The target was an antibiotic biosynthesis monooxygenase from Pseudomonadota.

Target sequence: MYAVIFRARIANLDEEYVRLAAQLRQLAFEKYGCLDFIALSEGEQELAISYWPDEDAIVAWKADPLHRHAQQQGRKLWYQDYQVQVVKVTRQYPALQ

Starting minibinder: MSFLERFLRRMLKKAKTKKDRKVVEEQYREFSEMLKKRGIDEDSPRAQRRLRQLEDILRRYLR

Here is the predicted structure of the unmutated complex.
């Protein structure tokens, strides 16, 4: 099992952000096998952690045309900066539901 | 009152402009329609997990 950690400083969020983020979360679960998605924000900081069965699922998700469009908009409009880390989950307590 | 109706009331309280209220109402309608299209019970744990995703998105936007 893998986790994708997204950390960003928010610059400006708009109506497109709301629509794309909502669509992408549904798409991640329904089409790409996302197991869980947790996101929090405080001030201008955004943290999102998603869980995936394997790296192939993450690669497919990253290649999705809607997701790629959102990445462009994030770089251009929504975020001052951001980083993405892909990590392997080696232990989990209790089991992920 | 259903989880969806409580969600709508919470988000509308945070919306400060007519534009933001329209965004909240649009997302509520789209979410409700998705549940109907997929045959998901709006009171189910599955619907509630998905609604929390939408709530998180709107809380970021409405800040």
């Amino acid at each position: 099992m893998y986790a994708v950690i997204f950390r960003a400083r928010i610059a400006n969020l708009d109506e497109e952000y709301v629509r794309l983020a909502a669509q992408l979360r549904q798409l991640a679960f329904e089409k790409y096998g996302c197991l869980d998605f947790i996101a929090l924000s405080e001030g201008e900081q955004e943290l999102a952690i998603s869980y995936w069965p394997d790296e192939d699922a993450i690669v497919a998700w990253k290649a999705d045309p809607l997701h790629r469009h959102a990445q462009q908009q994030g770089r251009k409009l929504w975020y001052q900066d951001y980083q993405v880390q892909v990590v392997k989950v080696t232990r989990q307590y209790p089991a992920l539901q | 009152m259903s989880f969806l109706e409580r969600f709508l009331r919470r988000m509308l309280k945070k919306a400060k402009t007519k534009k933001d209220r329209k965004v909240v109402e649009e997302q509520y309608r789209e979410f409700s329609e998705m549940l109907k299209k997929r045959g998901i019970d709006e009171d189910s744990p599955r619907a509630q997990r998905r609604l929390r995703q939408l709530e998180d998105i709107l809380r970021r936007y409405l800040r």

All structures and outcomes here were computed, and none was measured.

M34F probably left the binder's predicted hold on the target about as tight as before. On binder helix 2, M34 had only grazed target Q26 and E30. The phenylalanine rested against Q26, but binder R38 stopped packing against E30 and binder R50 lost its hydrogen bond to Q26. Gains and losses may have cancelled, and the starting sequence remained the working design.

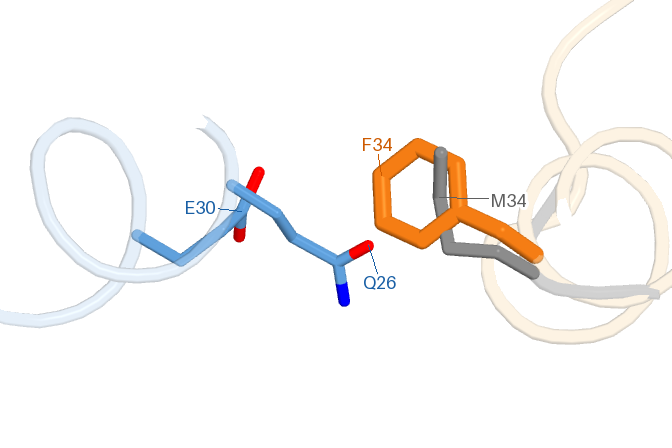
M34F beside target Q26 and E30, with the old side chain in gray, the new one in orange and target residues in blue. Here and below, any dashes link polar atoms that lie close in one sampled model; the text counts only contacts that most of the models share.

With K19M+Q53I, the modelled complex seemed far more loosely bound, and the pair was discarded. Binder K19 had lain against target E15, while Q53, on helix 3, had nestled among target R25, F29 and F37, hydrogen bonding to R25 and the F37 backbone. The variant could not be placed reliably. An isoleucine side chain cannot make those bonds, a plausible cost, although neither substitution was tested alone.

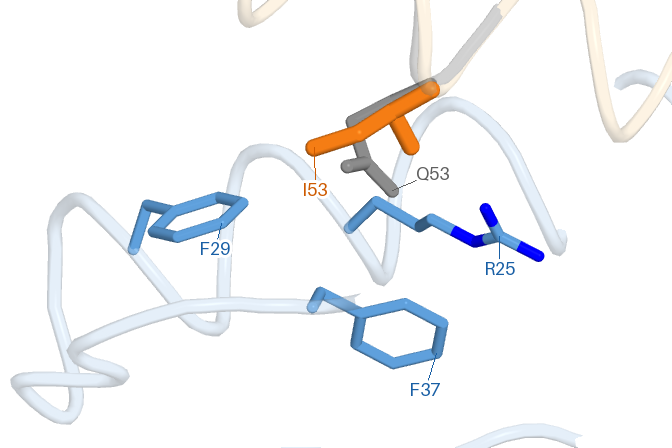
Q53I overlaid on the earlier design's pose, with target R25, F29 and F37.

Had D56F+R63Y been adopted, the target would have been held more weakly, according to the prediction. On binder helix 3, F56 gave up the aspartate's salt bridge to target R25 and spread across A39, L40, S41 and E46. At the binder's tail, Y63 lost the arginine's hydrogen bond to target S41 and found no lasting partner. Binder R60 also lost its bond to target Y17, so the added packing apparently did not repay the polar losses.

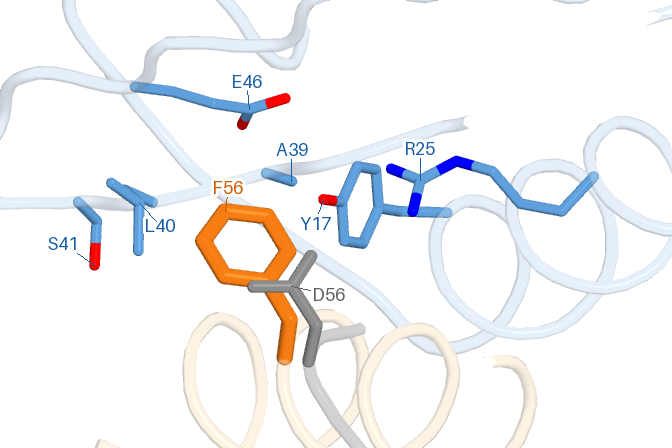
D56F with target Y17, R25, A39, L40, S41 and E46.

The Y61F variant was dropped, being predicted to bind worse. Near the end of binder helix 3, either ring lay against target L13, D14, E15 and V18, so the local contacts did not explain why removing the hydroxyl mattered. The only loss was elsewhere, in the salt bridge from binder E26 to target R19.

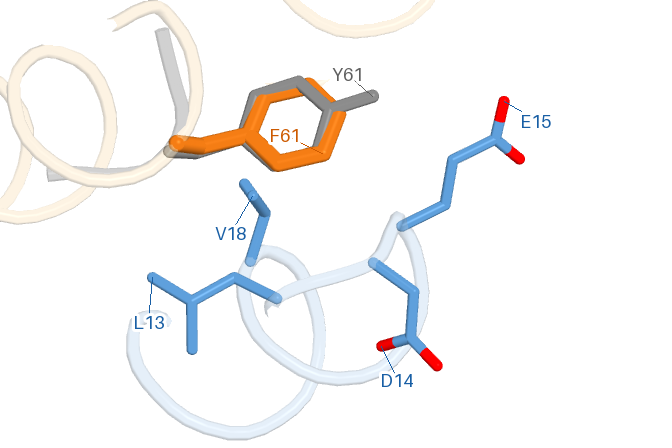
Y61F with target L13, D14, E15 and V18.

R60Y+R63S probably left the binder attached far less tightly, as modelled, and was not kept. Binder R60, on helix 3, had made a salt bridge to target E46 and a hydrogen bond to Y17, and binder R63 had bonded to target S41. No dependable arrangement emerged for the variant, leaving it unclear whether the missing arginines or their replacements were responsible.

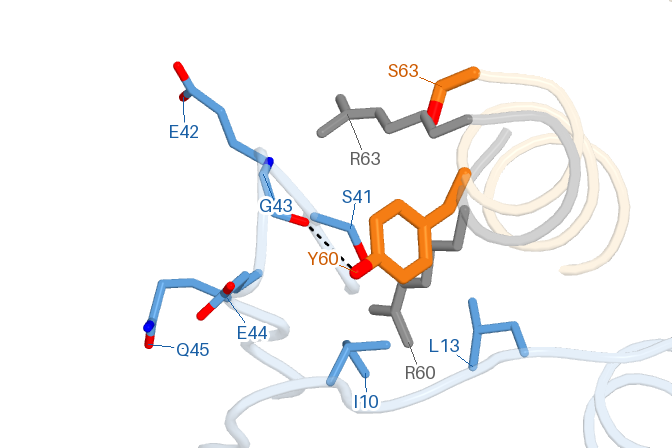
R60Y+R63S with target I10, L13, S41, E42, G43, E44 and Q45.

With I57E+R60L, the computed complex seemed much looser, and the working design stayed unchanged. Binder I57 had sat against target Y17, V18, A21, A22 and R25, a largely nonpolar helix face. Burying a carboxylate there should be costly, but this remained an inference, because the variant's position was uncertain and binder R60 had changed too.

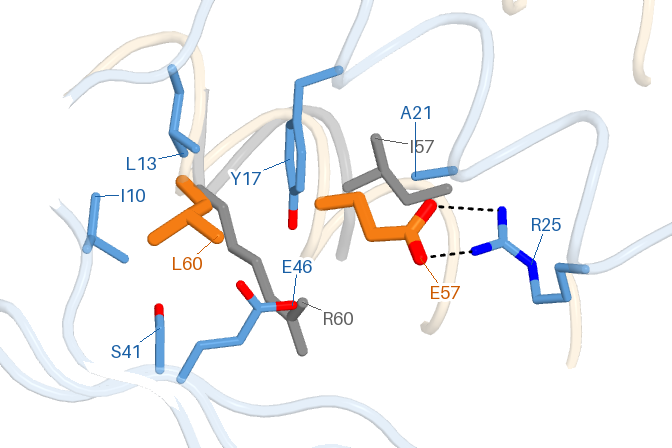
I57E+R60L with target I10, L13, Y17, A21, R25, S41 and E46.

Had Y61W been adopted, the predicted hold on the target would have been far weaker. The binder's tyrosine had fitted against target L13, D14, E15 and V18, whereas the tryptophan variant found no convincing placement. The indole may have been too bulky. Since phenylalanine had also fared worse, an aromatic ring alone seemed insufficient here.

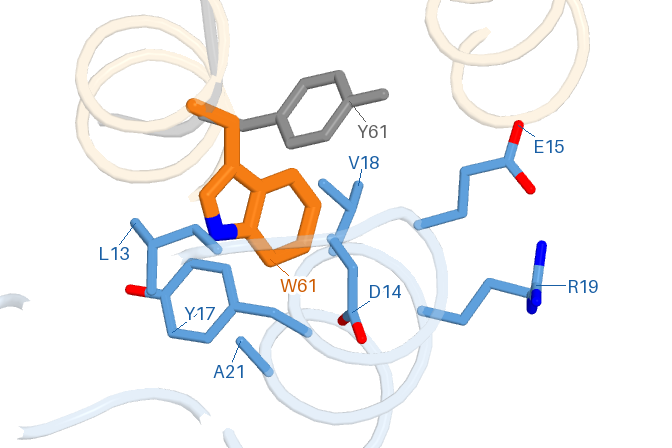
Y61W overlaid on the earlier design's pose, with target L13, D14, E15, Y17, V18, R19 and A21.

The R60A variant was a keeper, predicted to bind better, and became the working design. Binder R60 had bonded to target Y17 and E46, but had also held its positive charge near target R25. Alanine merely brushed target L13, Y17 and S41. Binder R63 gained contact with target I10, while binder R38 and R50 lost some contacts around target Q26, F29 and E30. Relief of charge repulsion or crowding may have outweighed all those losses.

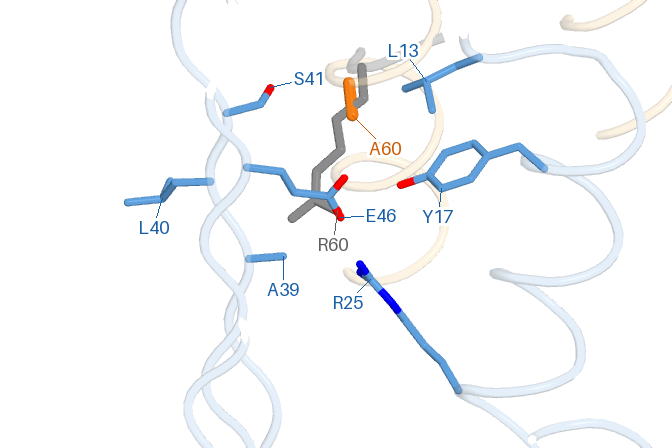
R60A with target L13, Y17, R25, A39, L40, S41 and E46.

E55D+D56S probably tightened the binder's predicted grip, and both substitutions joined the working design. On binder helix 3, position 55 had no persistent target contact in either form. D56 by then only skimmed target R25 and A39, whereas serine hydrogen bonded to R25 and sat against A39. Binder A60 also settled against target Y17. The small hydroxyl side chain may have allowed a closer fit, though its contribution was not isolated.

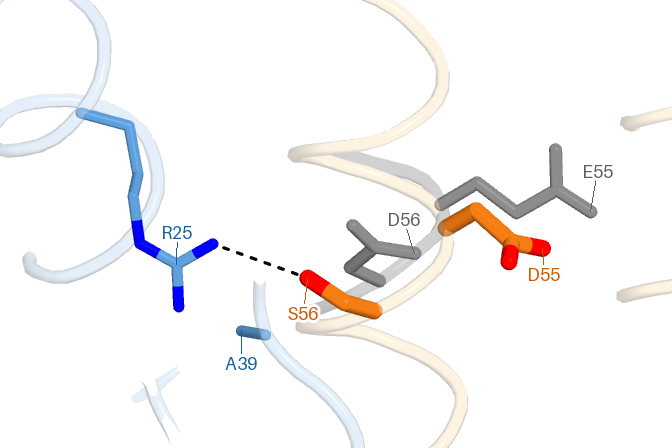
E55D+D56S with target R25 and A39.

With R50K+L58M, the modelled complex seemed far more loosely bound, and neither substitution was retained. On binder helix 3, R50 had formed a salt bridge with target E30, but the lysine made no stable contact. Binder position 58 hardly reached target V18 as either leucine or methionine. The contacts therefore pointed toward position 50, although binder Q53 also slipped off target F29.

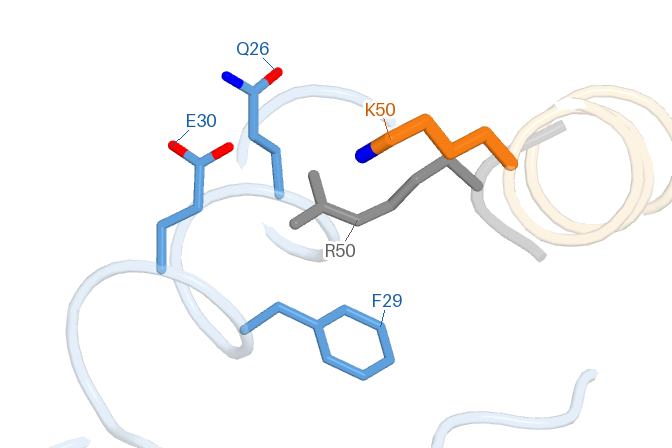
R50K, from R50K+L58M, with target Q26, F29 and E30.

Had R50K been adopted alone, the target would again have been held far more weakly in the prediction, so L58M was not needed for the loss. This time the lysine kept the salt bridge to target E30, while binder Q53 exchanged its hydrogen bond to target R25 for one involving backbone. These small shifts hardly explained so large a decline. Arginine's reach and broad hydrogen-bonding group may have mattered beyond its charge.

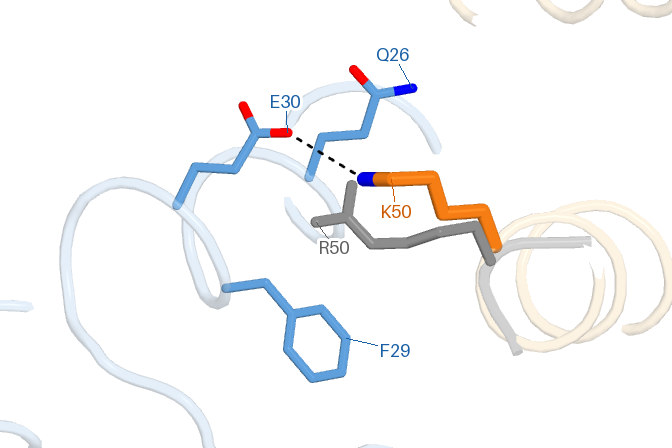
R50K with target Q26, F29 and E30.

The R38K+S56Y variant brought no real gain or loss in predicted binding and was set aside. On binder helix 2, lysine preserved the salt bridge from position 38 to target E30. Binder Y56 lost the serine's hydrogen bond to target R25 but lay along I38 and A39. Packing may have compensated for that bond, which suggested that position 56 did not have to be small.

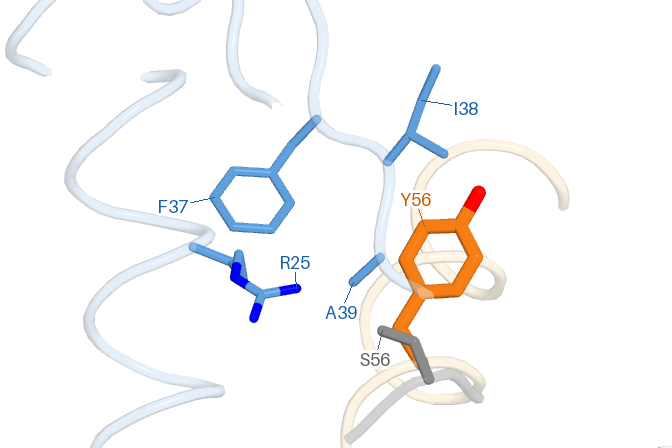
S56Y with target R25, F37, I38 and A39.

K19M+R59V probably left the binder with a far looser computed hold, and was rejected. Binder K19 had rested against target E15, and binder R59 had scarcely met target S41. The variant had no trustworthy docked position. Losing a positive charge beside E15, or putting a helix-disfavoring valine into helix 3, could have hurt. K19M had now appeared in two much weaker designs, though never alone.

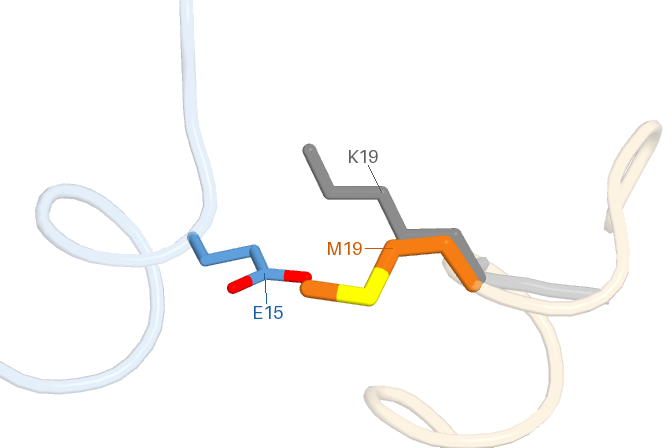
K19M overlaid on the earlier design's pose, with target E15.

With M34F+Q48K, the modelled complex seemed more tightly bound, and this became the working design. Binder F34 turned a glancing contact with target Q26 into packing, while binder position 48 stayed clear of the target. The helix 3 arginines rearranged: R46 took over the salt bridge to target E30 from R50, R50 hydrogen bonded to target Q26, and R49 leaned on target F29. M34F had been neutral in the starting sequence, so the gain could have reflected Q48K, the changed background or a combination.

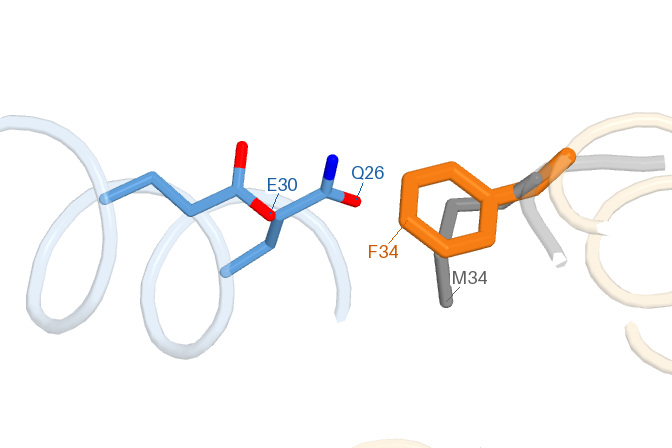
M34F, from M34F+Q48K, with target Q26 and E30.

Had R46N+R50T been adopted, the expected hold on the target would have been far weaker. The pair removed the binder arginines that had engaged target E30 and Q26, and no reliable complex was obtained. Asparagine and threonine are polar, but were perhaps too short to span the gap, and neither offers a charge to match E30.

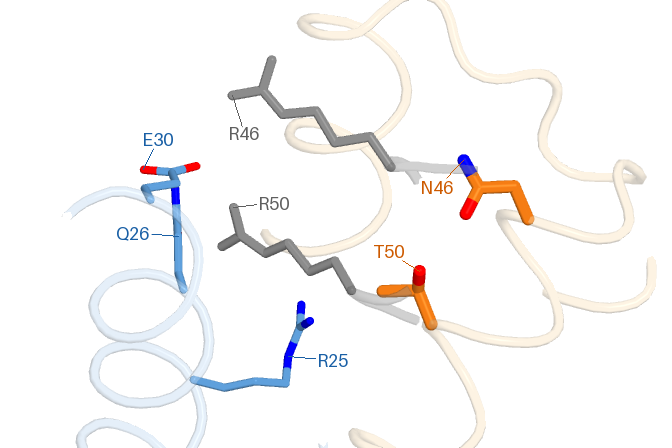
R46N+R50T with target R25, Q26 and E30.

The R46L+Q53M variant was dropped for worse predicted binding. Binder L46 lost the salt bridge to target E30 and found no replacement. Binder M53 still lay among target R25, F29 and F37, with a backbone hydrogen bond to R25, but lacked the glutamine's side-chain bonds. Although binder I57 gained contact with target Y17, nonpolar packing seemed a poor exchange for the polar interactions at one or both substituted positions.

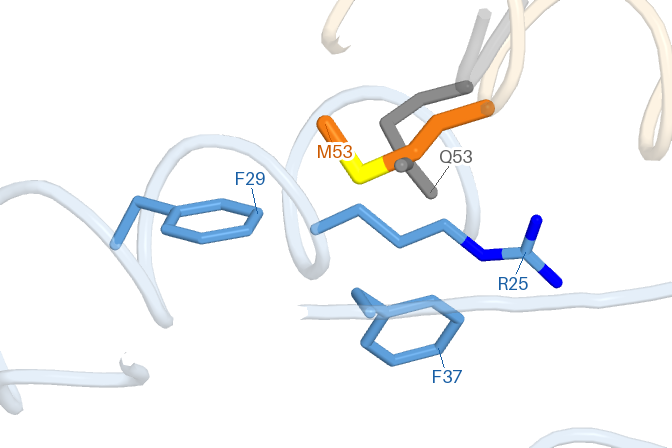
Q53M with target R25, F29 and F37.

Q53R+Y61Q probably left the binder bound far less tightly, by prediction, and was not carried forward. The variant could not be positioned with confidence. Arginine at binder position 53 would have brought a like charge beside target R25, the glutamine's former partner, while Q61 would have lacked the ring that covered target L13, D14 and V18. Either could have contributed.

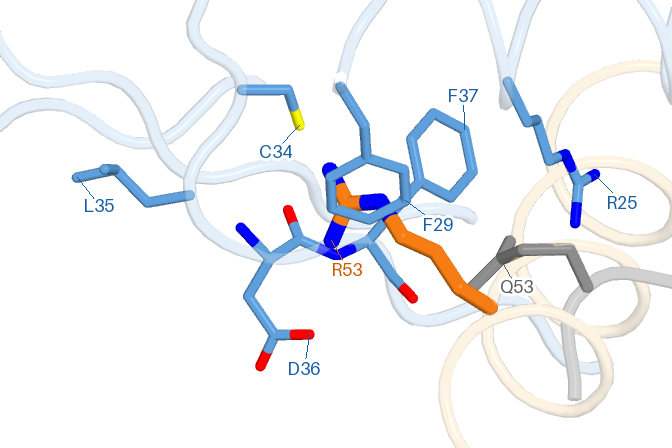
Q53R overlaid on the earlier design's pose, with target R25, F29, C34, L35, D36 and F37.

The best design overall carried M34F+Q48K+E55D+D56S+R60A. It was predicted to bind far better than the start, through a confidently modelled interface.

Final sequence: MSFLERFLRRMLKKAKTKKDRKVVEEQYREFSEFLKKRGIDEDSPRAKRRLRQLDSILRAYLR

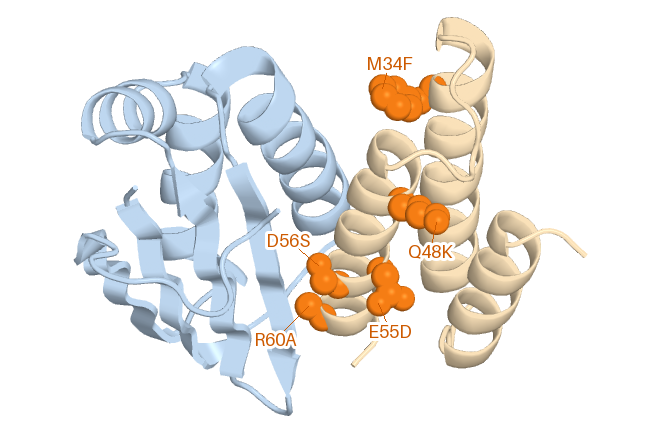
The whole final complex, with the target in pale blue, the binder in pale orange and side chains that differ from the start as orange spheres.

The predictions favored a binder that covered target V18 with V23, Q27, I57, L58 and Y61, the nonpolar I57 extending over target A21 and A22. Tyrosine suited binder position 61 better than phenylalanine or tryptophan. Alongside, binder K19 met target E15, binder E26 paired with target R19, and binder R63 reached target I10 and the G43 backbone.

Around target R25, they favored neutral hydrogen-bonding residues, binder Q53 and S56, with a small alanine at 60, although tyrosine at 56 was tolerated in one pair. Target Q26, F29 and E30 were best served by binder F34 and the long arginines at 46, 49 and 50. The clearest things to avoid in the binder were lysine at 50, arginine at 60 and the other rings tried at 61. On the less certain evidence of paired substitutions, the predictions also disfavored a charge at 57, bulky residues at 60, and the replacement of K19, R46, Q53 or R63.